# A minibinder against a MoaD/ThiS family protein

Our target was a MoaD/ThiS family protein from Bacteroidota.

Target sequence: MELTIKYFGMLAEVTKCGEEKLDCAAKTIEELLDFLFVKYPDLKGKEFKVAQGQEFVSLEAPLAETELVLLPPFSGG

Starting binder sequence: NSAAMIRAAIRLFSLIDKVPLERGGPVDVQPKLKEDGSVDLAVGPKSPEVSQATVDEIADELIEVLRKNGFPVRRVPQ

Predicted complex (target, then binder):
Amino acid sequence: MELTIKYFGMLAEVTKCGEEKLDCAAKTIEELLDFLFVKYPDLKGKEFKVAQGQEFVSLEAPLAETELVLLPPFSGG
Amino acid sequence: NSAAMIRAAIRLFSLIDKVPLERGGPVDVQPKLKEDGSVDLAVGPKSPEVSQATVDEIADELIEVLRKNGFPVRRVPQ
Repeated sequence: MELTIKYFGMLAEVTKCGEEKLDCAAKTIEELLDFLFVKYPDLKGKEFKVAQGQEFVSLEAPLAETELVLLPPFSGG
Repeated sequence: NSAAMIRAAIRLFSLIDKVPLERGGPVDVQPKLKEDGSVDLAVGPKSPEVSQATVDEIADELIEVLRKNGFPVRRVPQ
């Protein structure tokens, strides 16, 4: 399954890209993040939320969309 | 409403990243996106050698960009 992942702010500084495409075997958000933490060790130290299908999702959620967004803190409502 | 906030946040960060990246990224930008769609924006130096004049110039440019793109913005202290 090919995923598009978008990064913003300090996250994009760590990854050195605003967007990347991955062909990934991960089944859950947690599995995907584990892969990303190996690829980008400095990402582990950053605070962020994962959005999928215009909803914030938990680590246990399945990968269900072709696009994911990692958002830094913005203190929204 | 979550969807609307996520879309607004994505758009907000896309605009923010454009300005600092094009100018070499000498500032830290911390937005607070409020439920009414307005933004409190804190802008400060990434390191001690970045002058306040540079911070203020980038902050003014960023505020102008955000306002042109539909975000009511107030600059707040770090």

Every structure and binding effect described here was computed, not measured.

## The first strand and the first helix

Round 1 changed binder lysine 34 to tyrosine and glutamate 57 to lysine. The predicted effect on affinity was beneficial. On the first strand, Lys34 had made no steady contact, whereas Tyr34 rested against target Gly76, where the lack of a side chain can let a ring lie close to the backbone. Position 57 stayed clear of the target. Tyrosine was the likelier contributor, though the two were never separated. Both went into the parent, our best design so far.

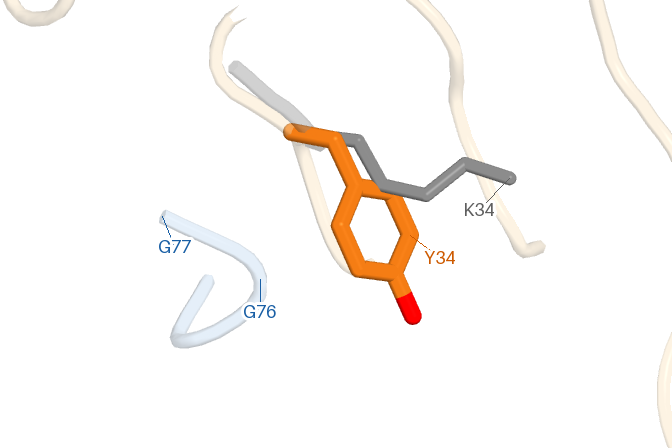
Lysine 34 to tyrosine beside target Gly76 and Gly77, with the old side chain gray, the new one orange and target residues blue. The close-ups each come from a single predicted structure, whose polar contacts are dashed; the text follows the consensus of the predictions, so the two can differ.

Round 2 took binder alanine 9 to phenylalanine. Versus the parent, this variant was probably a far weaker binder. Ala9, on the first helix, had sat against target Phe74, and with the ring in its place no reliable pose emerged. There was presumably too little room.

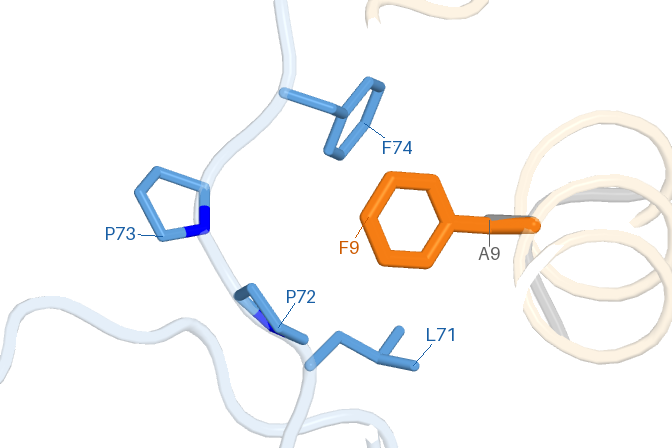
Alanine 9 to phenylalanine near target Leu71, Pro72, Pro73 and Phe74.

In round 3, binder alanine 3 to valine and isoleucine 6 to tryptophan sharply lowered predicted binding. Position 3 only grazed target Gln54 either way. Ile6 had nestled against target Ala51, Gln54, Glu55 and Phe56. Tryptophan lost Glu55, and binder Arg7 stopped packing against Gln54, while binder Met5 reached target Phe74. The large ring may have shifted the helix.

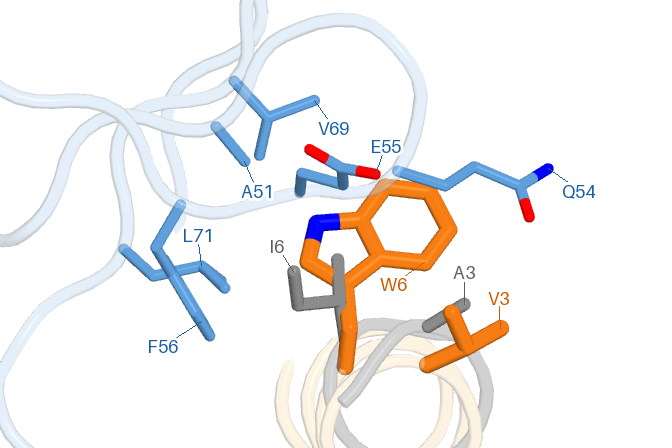
Isoleucine 6 to tryptophan and alanine 3 to valine, with target Ala51, Gln54, Glu55 and Phe56.

Round 4, binder isoleucine 6 to aspartate with arginine 23 to tyrosine, seemed to hurt predicted binding badly. The complex could not be placed with confidence. Aspartate would bring a negative charge into a partly hydrophobic site beside target Glu55, but Arg23's contact with target Ala12 was also at stake.

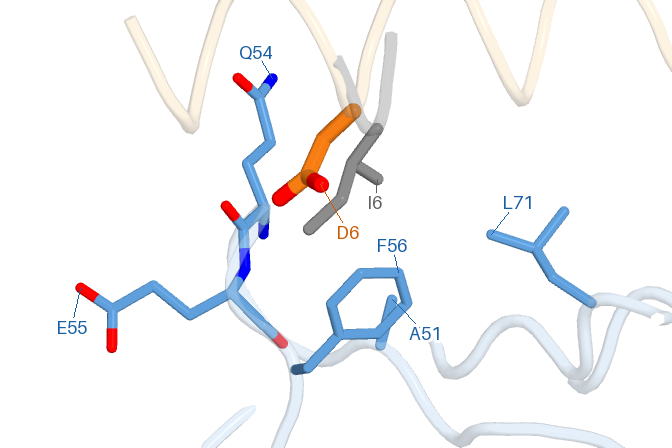
Isoleucine 6 to aspartate, laid onto the parent's pose, near target Ala51, Gln54, Glu55 and Phe56.

Round 5 paired binder isoleucine 6 to tyrosine with leucine 33 to glutamine. The expected effect on affinity was strongly detrimental, and the pose was again uncertain. Leu33 had both packed against target Phe74 and hydrogen-bonded to it, backbone to backbone. Polar glutamine might suit that ring poorly, or tyrosine might crowd position 6.

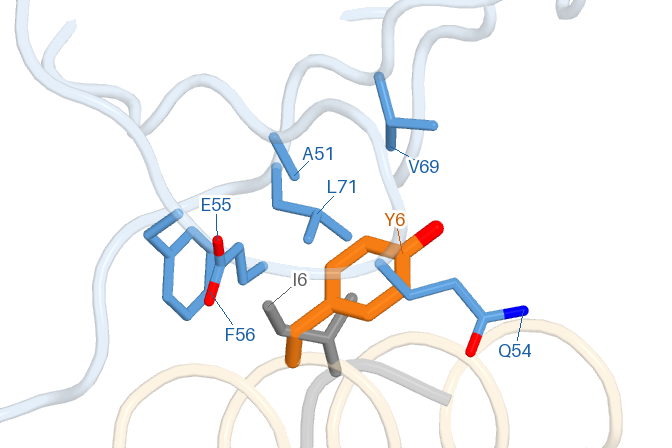
Isoleucine 6 to tyrosine among target Ala51, Gln54, Glu55 and Phe56.

Round 6 changed binder aspartate 17 to glutamine and tyrosine 34 to serine. Against the parent, this was probably a much weaker binder. Gln17 kept aspartate's hydrogen bond to the target Gly9 backbone and added contact with target Phe8. Ser34 lost target Gly76, although binder Lys32 picked up target Ser75. Losing the ring was a plausible cause, as was losing aspartate's charge.

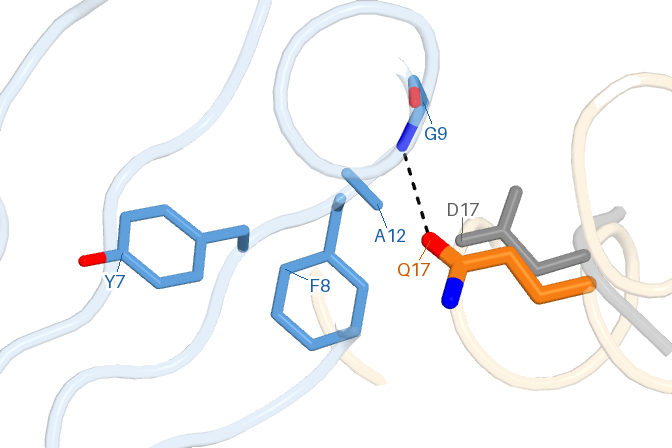
Aspartate 17 to glutamine near target Tyr7, Phe8, Gly9 and Ala12.

## The loops and the helix face

In round 7, binder isoleucine 6 to histidine and lysine 46 to asparagine greatly reduced modelled binding. No dependable pose remained. Histidine put a polar ring where the aliphatic isoleucine had fitted, and neutral asparagine could not reproduce the salt bridge from Lys46, in a loop, to target Glu13. Either could have mattered.

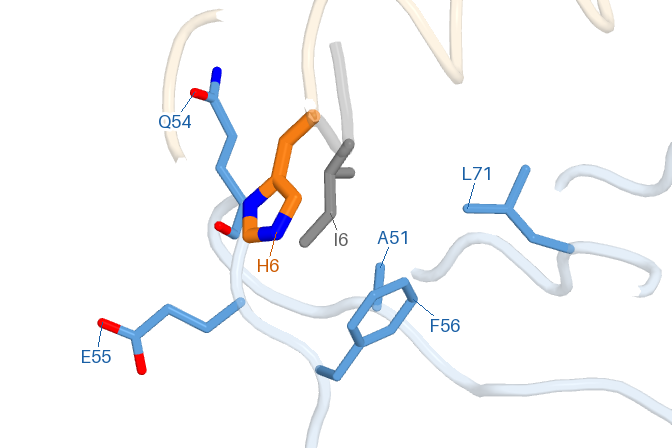
Isoleucine 6 to histidine, laid onto the parent's pose, near target Ala51, Gln54, Glu55 and Phe56.

Round 8, binder arginine 7 to leucine with phenylalanine 13 to methionine, appeared to do heavy damage to predicted binding. With the pose unresolved, we can only consider what was removed. Arg7 had hydrogen-bonded to target Gln54, which leucine's side chain cannot do. Phe13 had lain against target Phe8, Leu71, Pro72 and Phe74, a hydrophobic patch that flexible methionine might fill less well.

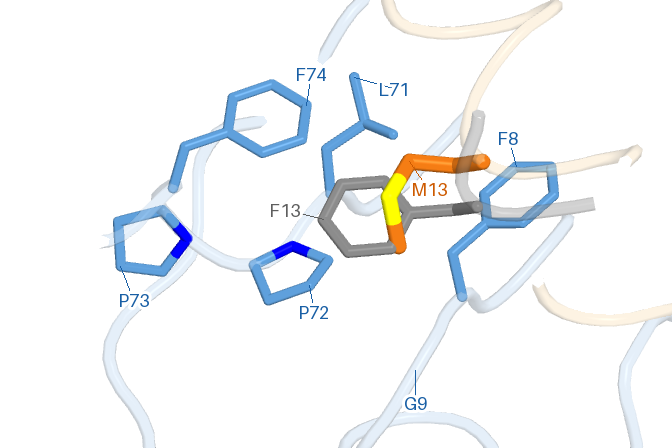
Phenylalanine 13 to methionine near target Phe8, Leu71, Pro72 and Phe74.

Round 9 combined binder alanine 3 to valine with lysine 46 to threonine. The computed effect on affinity was severely detrimental. Val3, like alanine, merely brushed target Gln54, while Thr46 lost the salt bridge to target Glu13. That pointed toward the missing charge without clearing valine.

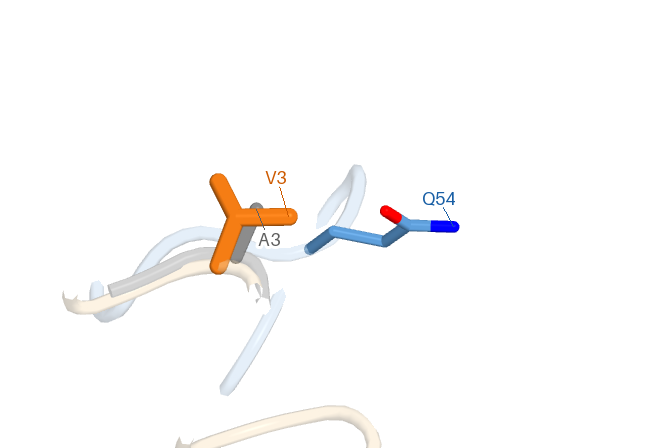
Alanine 3 to valine beside target Gln54.

Round 10 changed only binder phenylalanine 13 to alanine. Compared with the parent, it was probably far weaker. Ala13 still touched target Phe8 and Phe74 but no longer Leu71 or Pro72. Binder Ile6 also lost target Ala51, binder Leu33 lost its packing on Phe74, and scattered new contacts did not compensate. The ring apparently helped seat the whole interface.

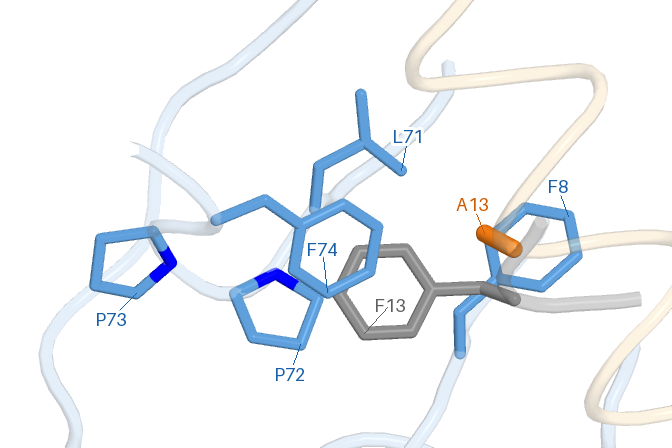
Phenylalanine 13 to alanine near target Phe8, Leu71, Pro72 and Phe74.

In round 11, binder proline 20 to leucine and glycine 25 to arginine raised predicted binding. Gly25, in a loop, had made no steady contact, but Arg25 reached target Glu13, packing against it and forming a salt bridge. This may have outweighed the new proximity of binder Asp28 to the same negative charge. Position 20 stayed off the target, though replacing proline could have steadied the helix. Both substitutions were carried forward.

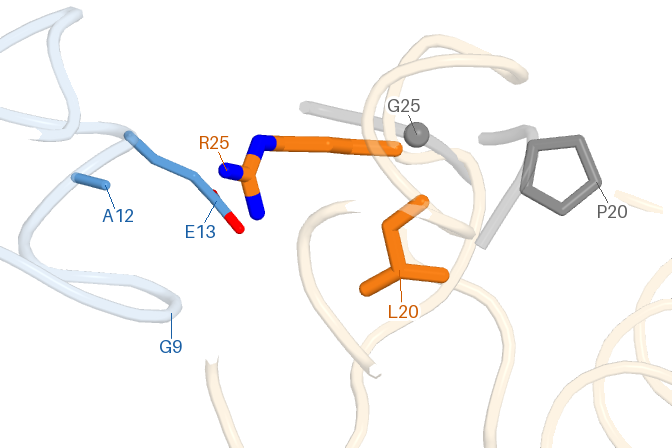
Glycine 25 to arginine and proline 20 to leucine, with target Gly9, Ala12 and Glu13.

## Along the length of the first helix

Round 12, binder alanine 3 to serine, seemed neutral for predicted binding. In this parent Ala3 touched target Gln54, and serine only skimmed it, suggesting that this contact mattered little. The parent stayed unchanged.

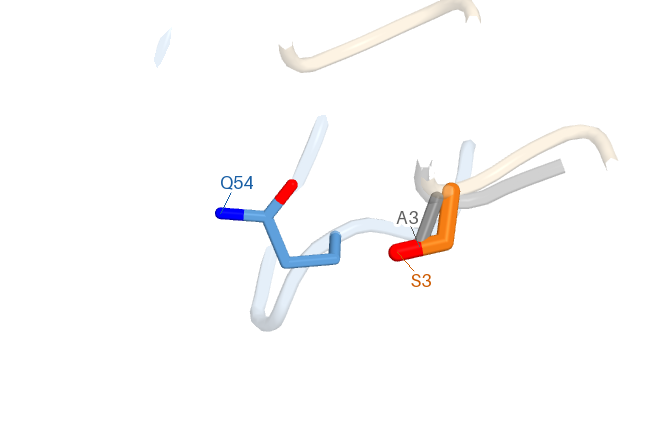
Alanine 3 to serine beside target Gln54.

Round 13 changed binder isoleucine 6 to lysine and lysine 32 to leucine. The predicted effect on affinity was heavily detrimental. Leu32 kept lysine's contact with target Gly76. Lys6 gained a hydrogen bond to the target Gly53 backbone but lost Glu55, and binder Arg7 no longer packed against target Gln54. Even a further hydrogen bond, from binder Ser2 to Glu55, did not rescue it. Snug packing may have counted for more than added polar contacts.

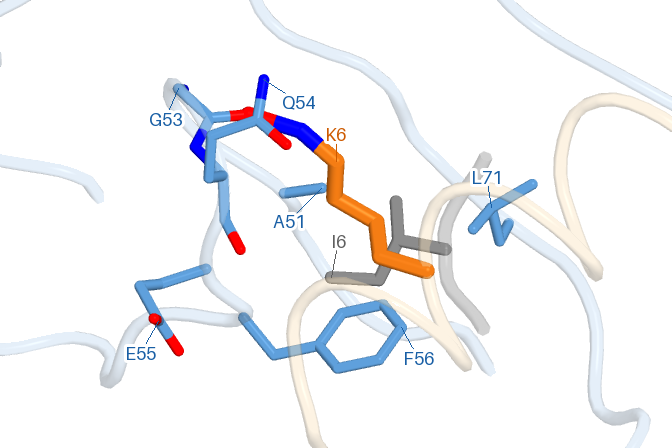
Isoleucine 6 to lysine near target Ala51, Gly53, Gln54, Glu55 and Phe56.

Round 14 took binder aspartate 17 to proline. Next to the parent, this was probably a much weaker binder. The hydrogen bond to target Gly9 disappeared, binder Phe13 lost target Leu71, and binder Arg7 lost its packing on target Gln54. Proline lacks a backbone amide hydrogen and may have distorted the helix, so we cannot blame the lost bond alone.

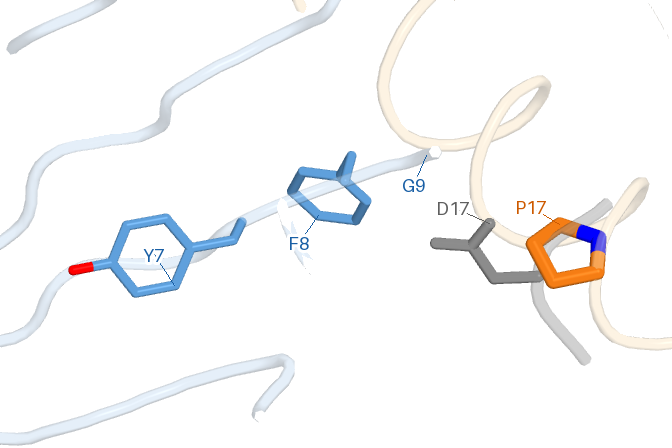
Aspartate 17 to proline near target Tyr7, Phe8 and Gly9.

In round 15, binder leucine 21 to glutamate increased predicted binding. Neither side chain made steady contact with the target, so the contacts did not explain the gain. Glutamate joined the parent.

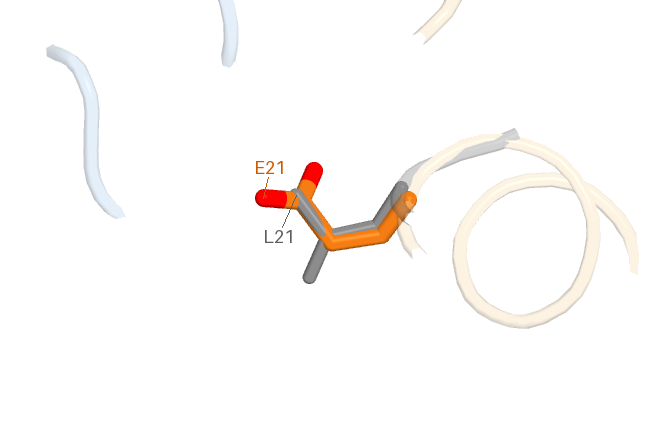
Leucine 21 to glutamate, with no target residue close enough to be drawn.

## The backbone pairing and its surroundings

Round 16, binder leucine 33 to valine, looked neutral for predicted binding. Both residues made backbone hydrogen bonds with target Phe74 and Gly76 and packed against Phe74. Valine is hydrophobic and at home in strands, so it plausibly did the same job. The parent kept leucine.

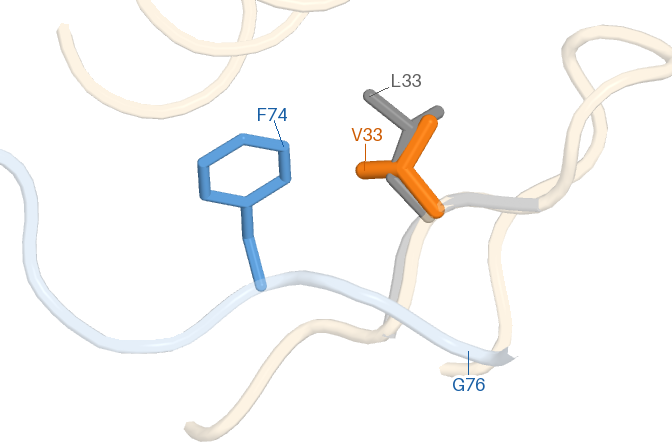
Leucine 33 to valine beside target Phe74 and Gly76.

Round 17 changed binder serine 2 to phenylalanine and serine 14 to leucine. The expected effect on affinity was strongly detrimental, and no convincing pose was found. On the first helix, Ser2 had lightly touched target Gln54 and Phe56, and Ser14 had just reached target Phe8. Either position may have lacked room for more bulk.

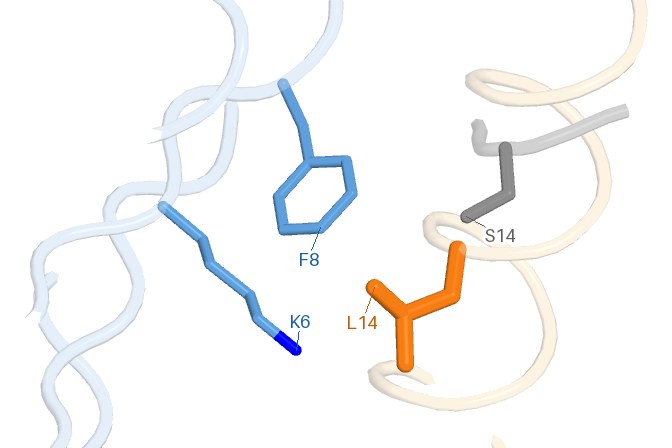
Serine 14 to leucine near target Lys6 and Phe8.

Round 18 took binder lysine 46 to isoleucine. Versus the parent, this variant was probably far weaker. Its salt bridge to target Glu13 vanished, as did a hydrogen bond from binder Gln30 to the target Pro73 backbone. Notice that this substitution came alone, with Arg25 still present. Lysine's charge apparently mattered in its own right, consistent with the asparagine and threonine variants.

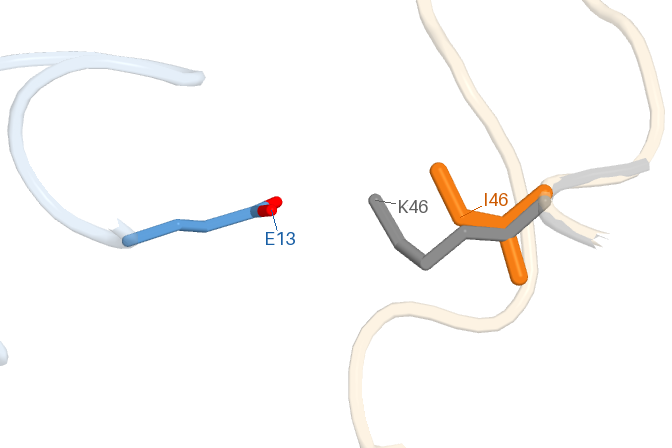
Lysine 46 to isoleucine near target Glu13.

In round 19, binder phenylalanine 13 to histidine and tyrosine 34 to lysine steeply lowered predicted binding. His13 kept target Phe8 and Pro72 but lost Leu71 and Phe74, perhaps being too small and polar for the patch. Lys34 lost target Gly76, and the bond from binder Gln30 to target Pro73 also went. The blame could not be divided.

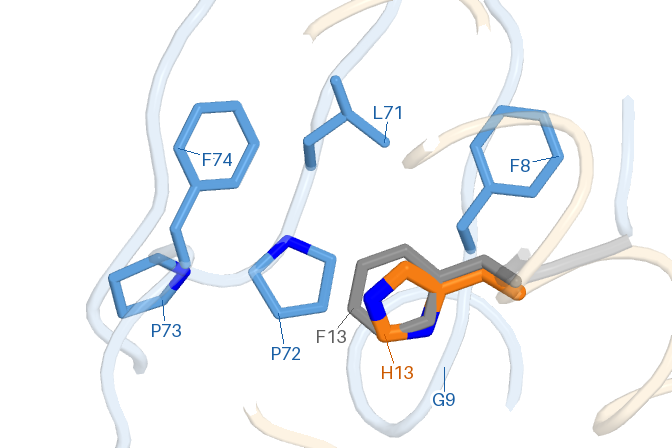
Phenylalanine 13 to histidine near target Phe8, Leu71, Pro72 and Phe74.

## The whole interface

The best design came from round 15, with a confidently modelled interface and far stronger predicted binding than the start. It carried proline 20 to leucine, leucine 21 to glutamate, glycine 25 to arginine, lysine 34 to tyrosine and glutamate 57 to lysine.

Final binder sequence: NSAAMIRAAIRLFSLIDKVLEERGRPVDVQPKLYEDGSVDLAVGPKSPEVSQATVDKIADELIEVLRKNGFPVRRVPQ

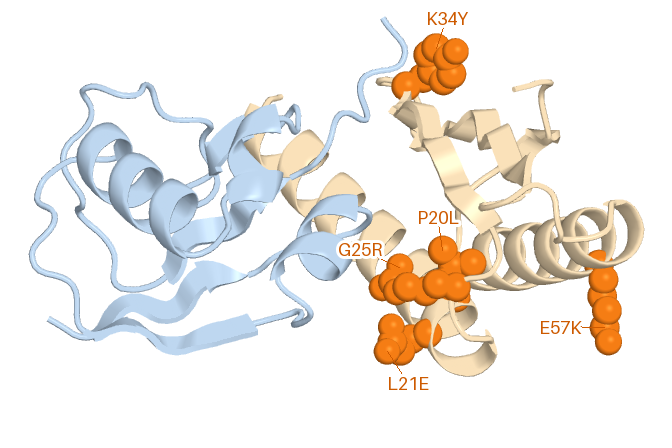
The final complex, with the target pale blue, the binder pale orange and side chains that differ from the start as orange spheres.

So what did this target want? The predictions favored a closely fitted hydrophobic face on the binder's first helix: aromatic Phe13 against target Phe8, Leu71, Pro72 and Phe74, small Ala9 beside Phe74, and branched Ile6 against Ala51 and Gln54 through Phe56. Every replacement of Ile6 fared badly, though always alongside another substitution. Binder Ile10, never varied, completed that face, flanked by hydrogen bonds from Arg7 to target Gln54 and Asp17 to target Gly9.

They also favored a strand paired with the backbone of target Phe74 and Gly76, with leucine or valine at binder position 33 and probably tyrosine at 34. Near target Glu13 they favored positive charge, from binder Lys46 and probably Arg25. Away from the target, they preferred glutamate to leucine at binder position 21. The clearest things to avoid in the binder were a bulky ring at 9, a small side chain at 13, proline at 17 and an uncharged residue at 46.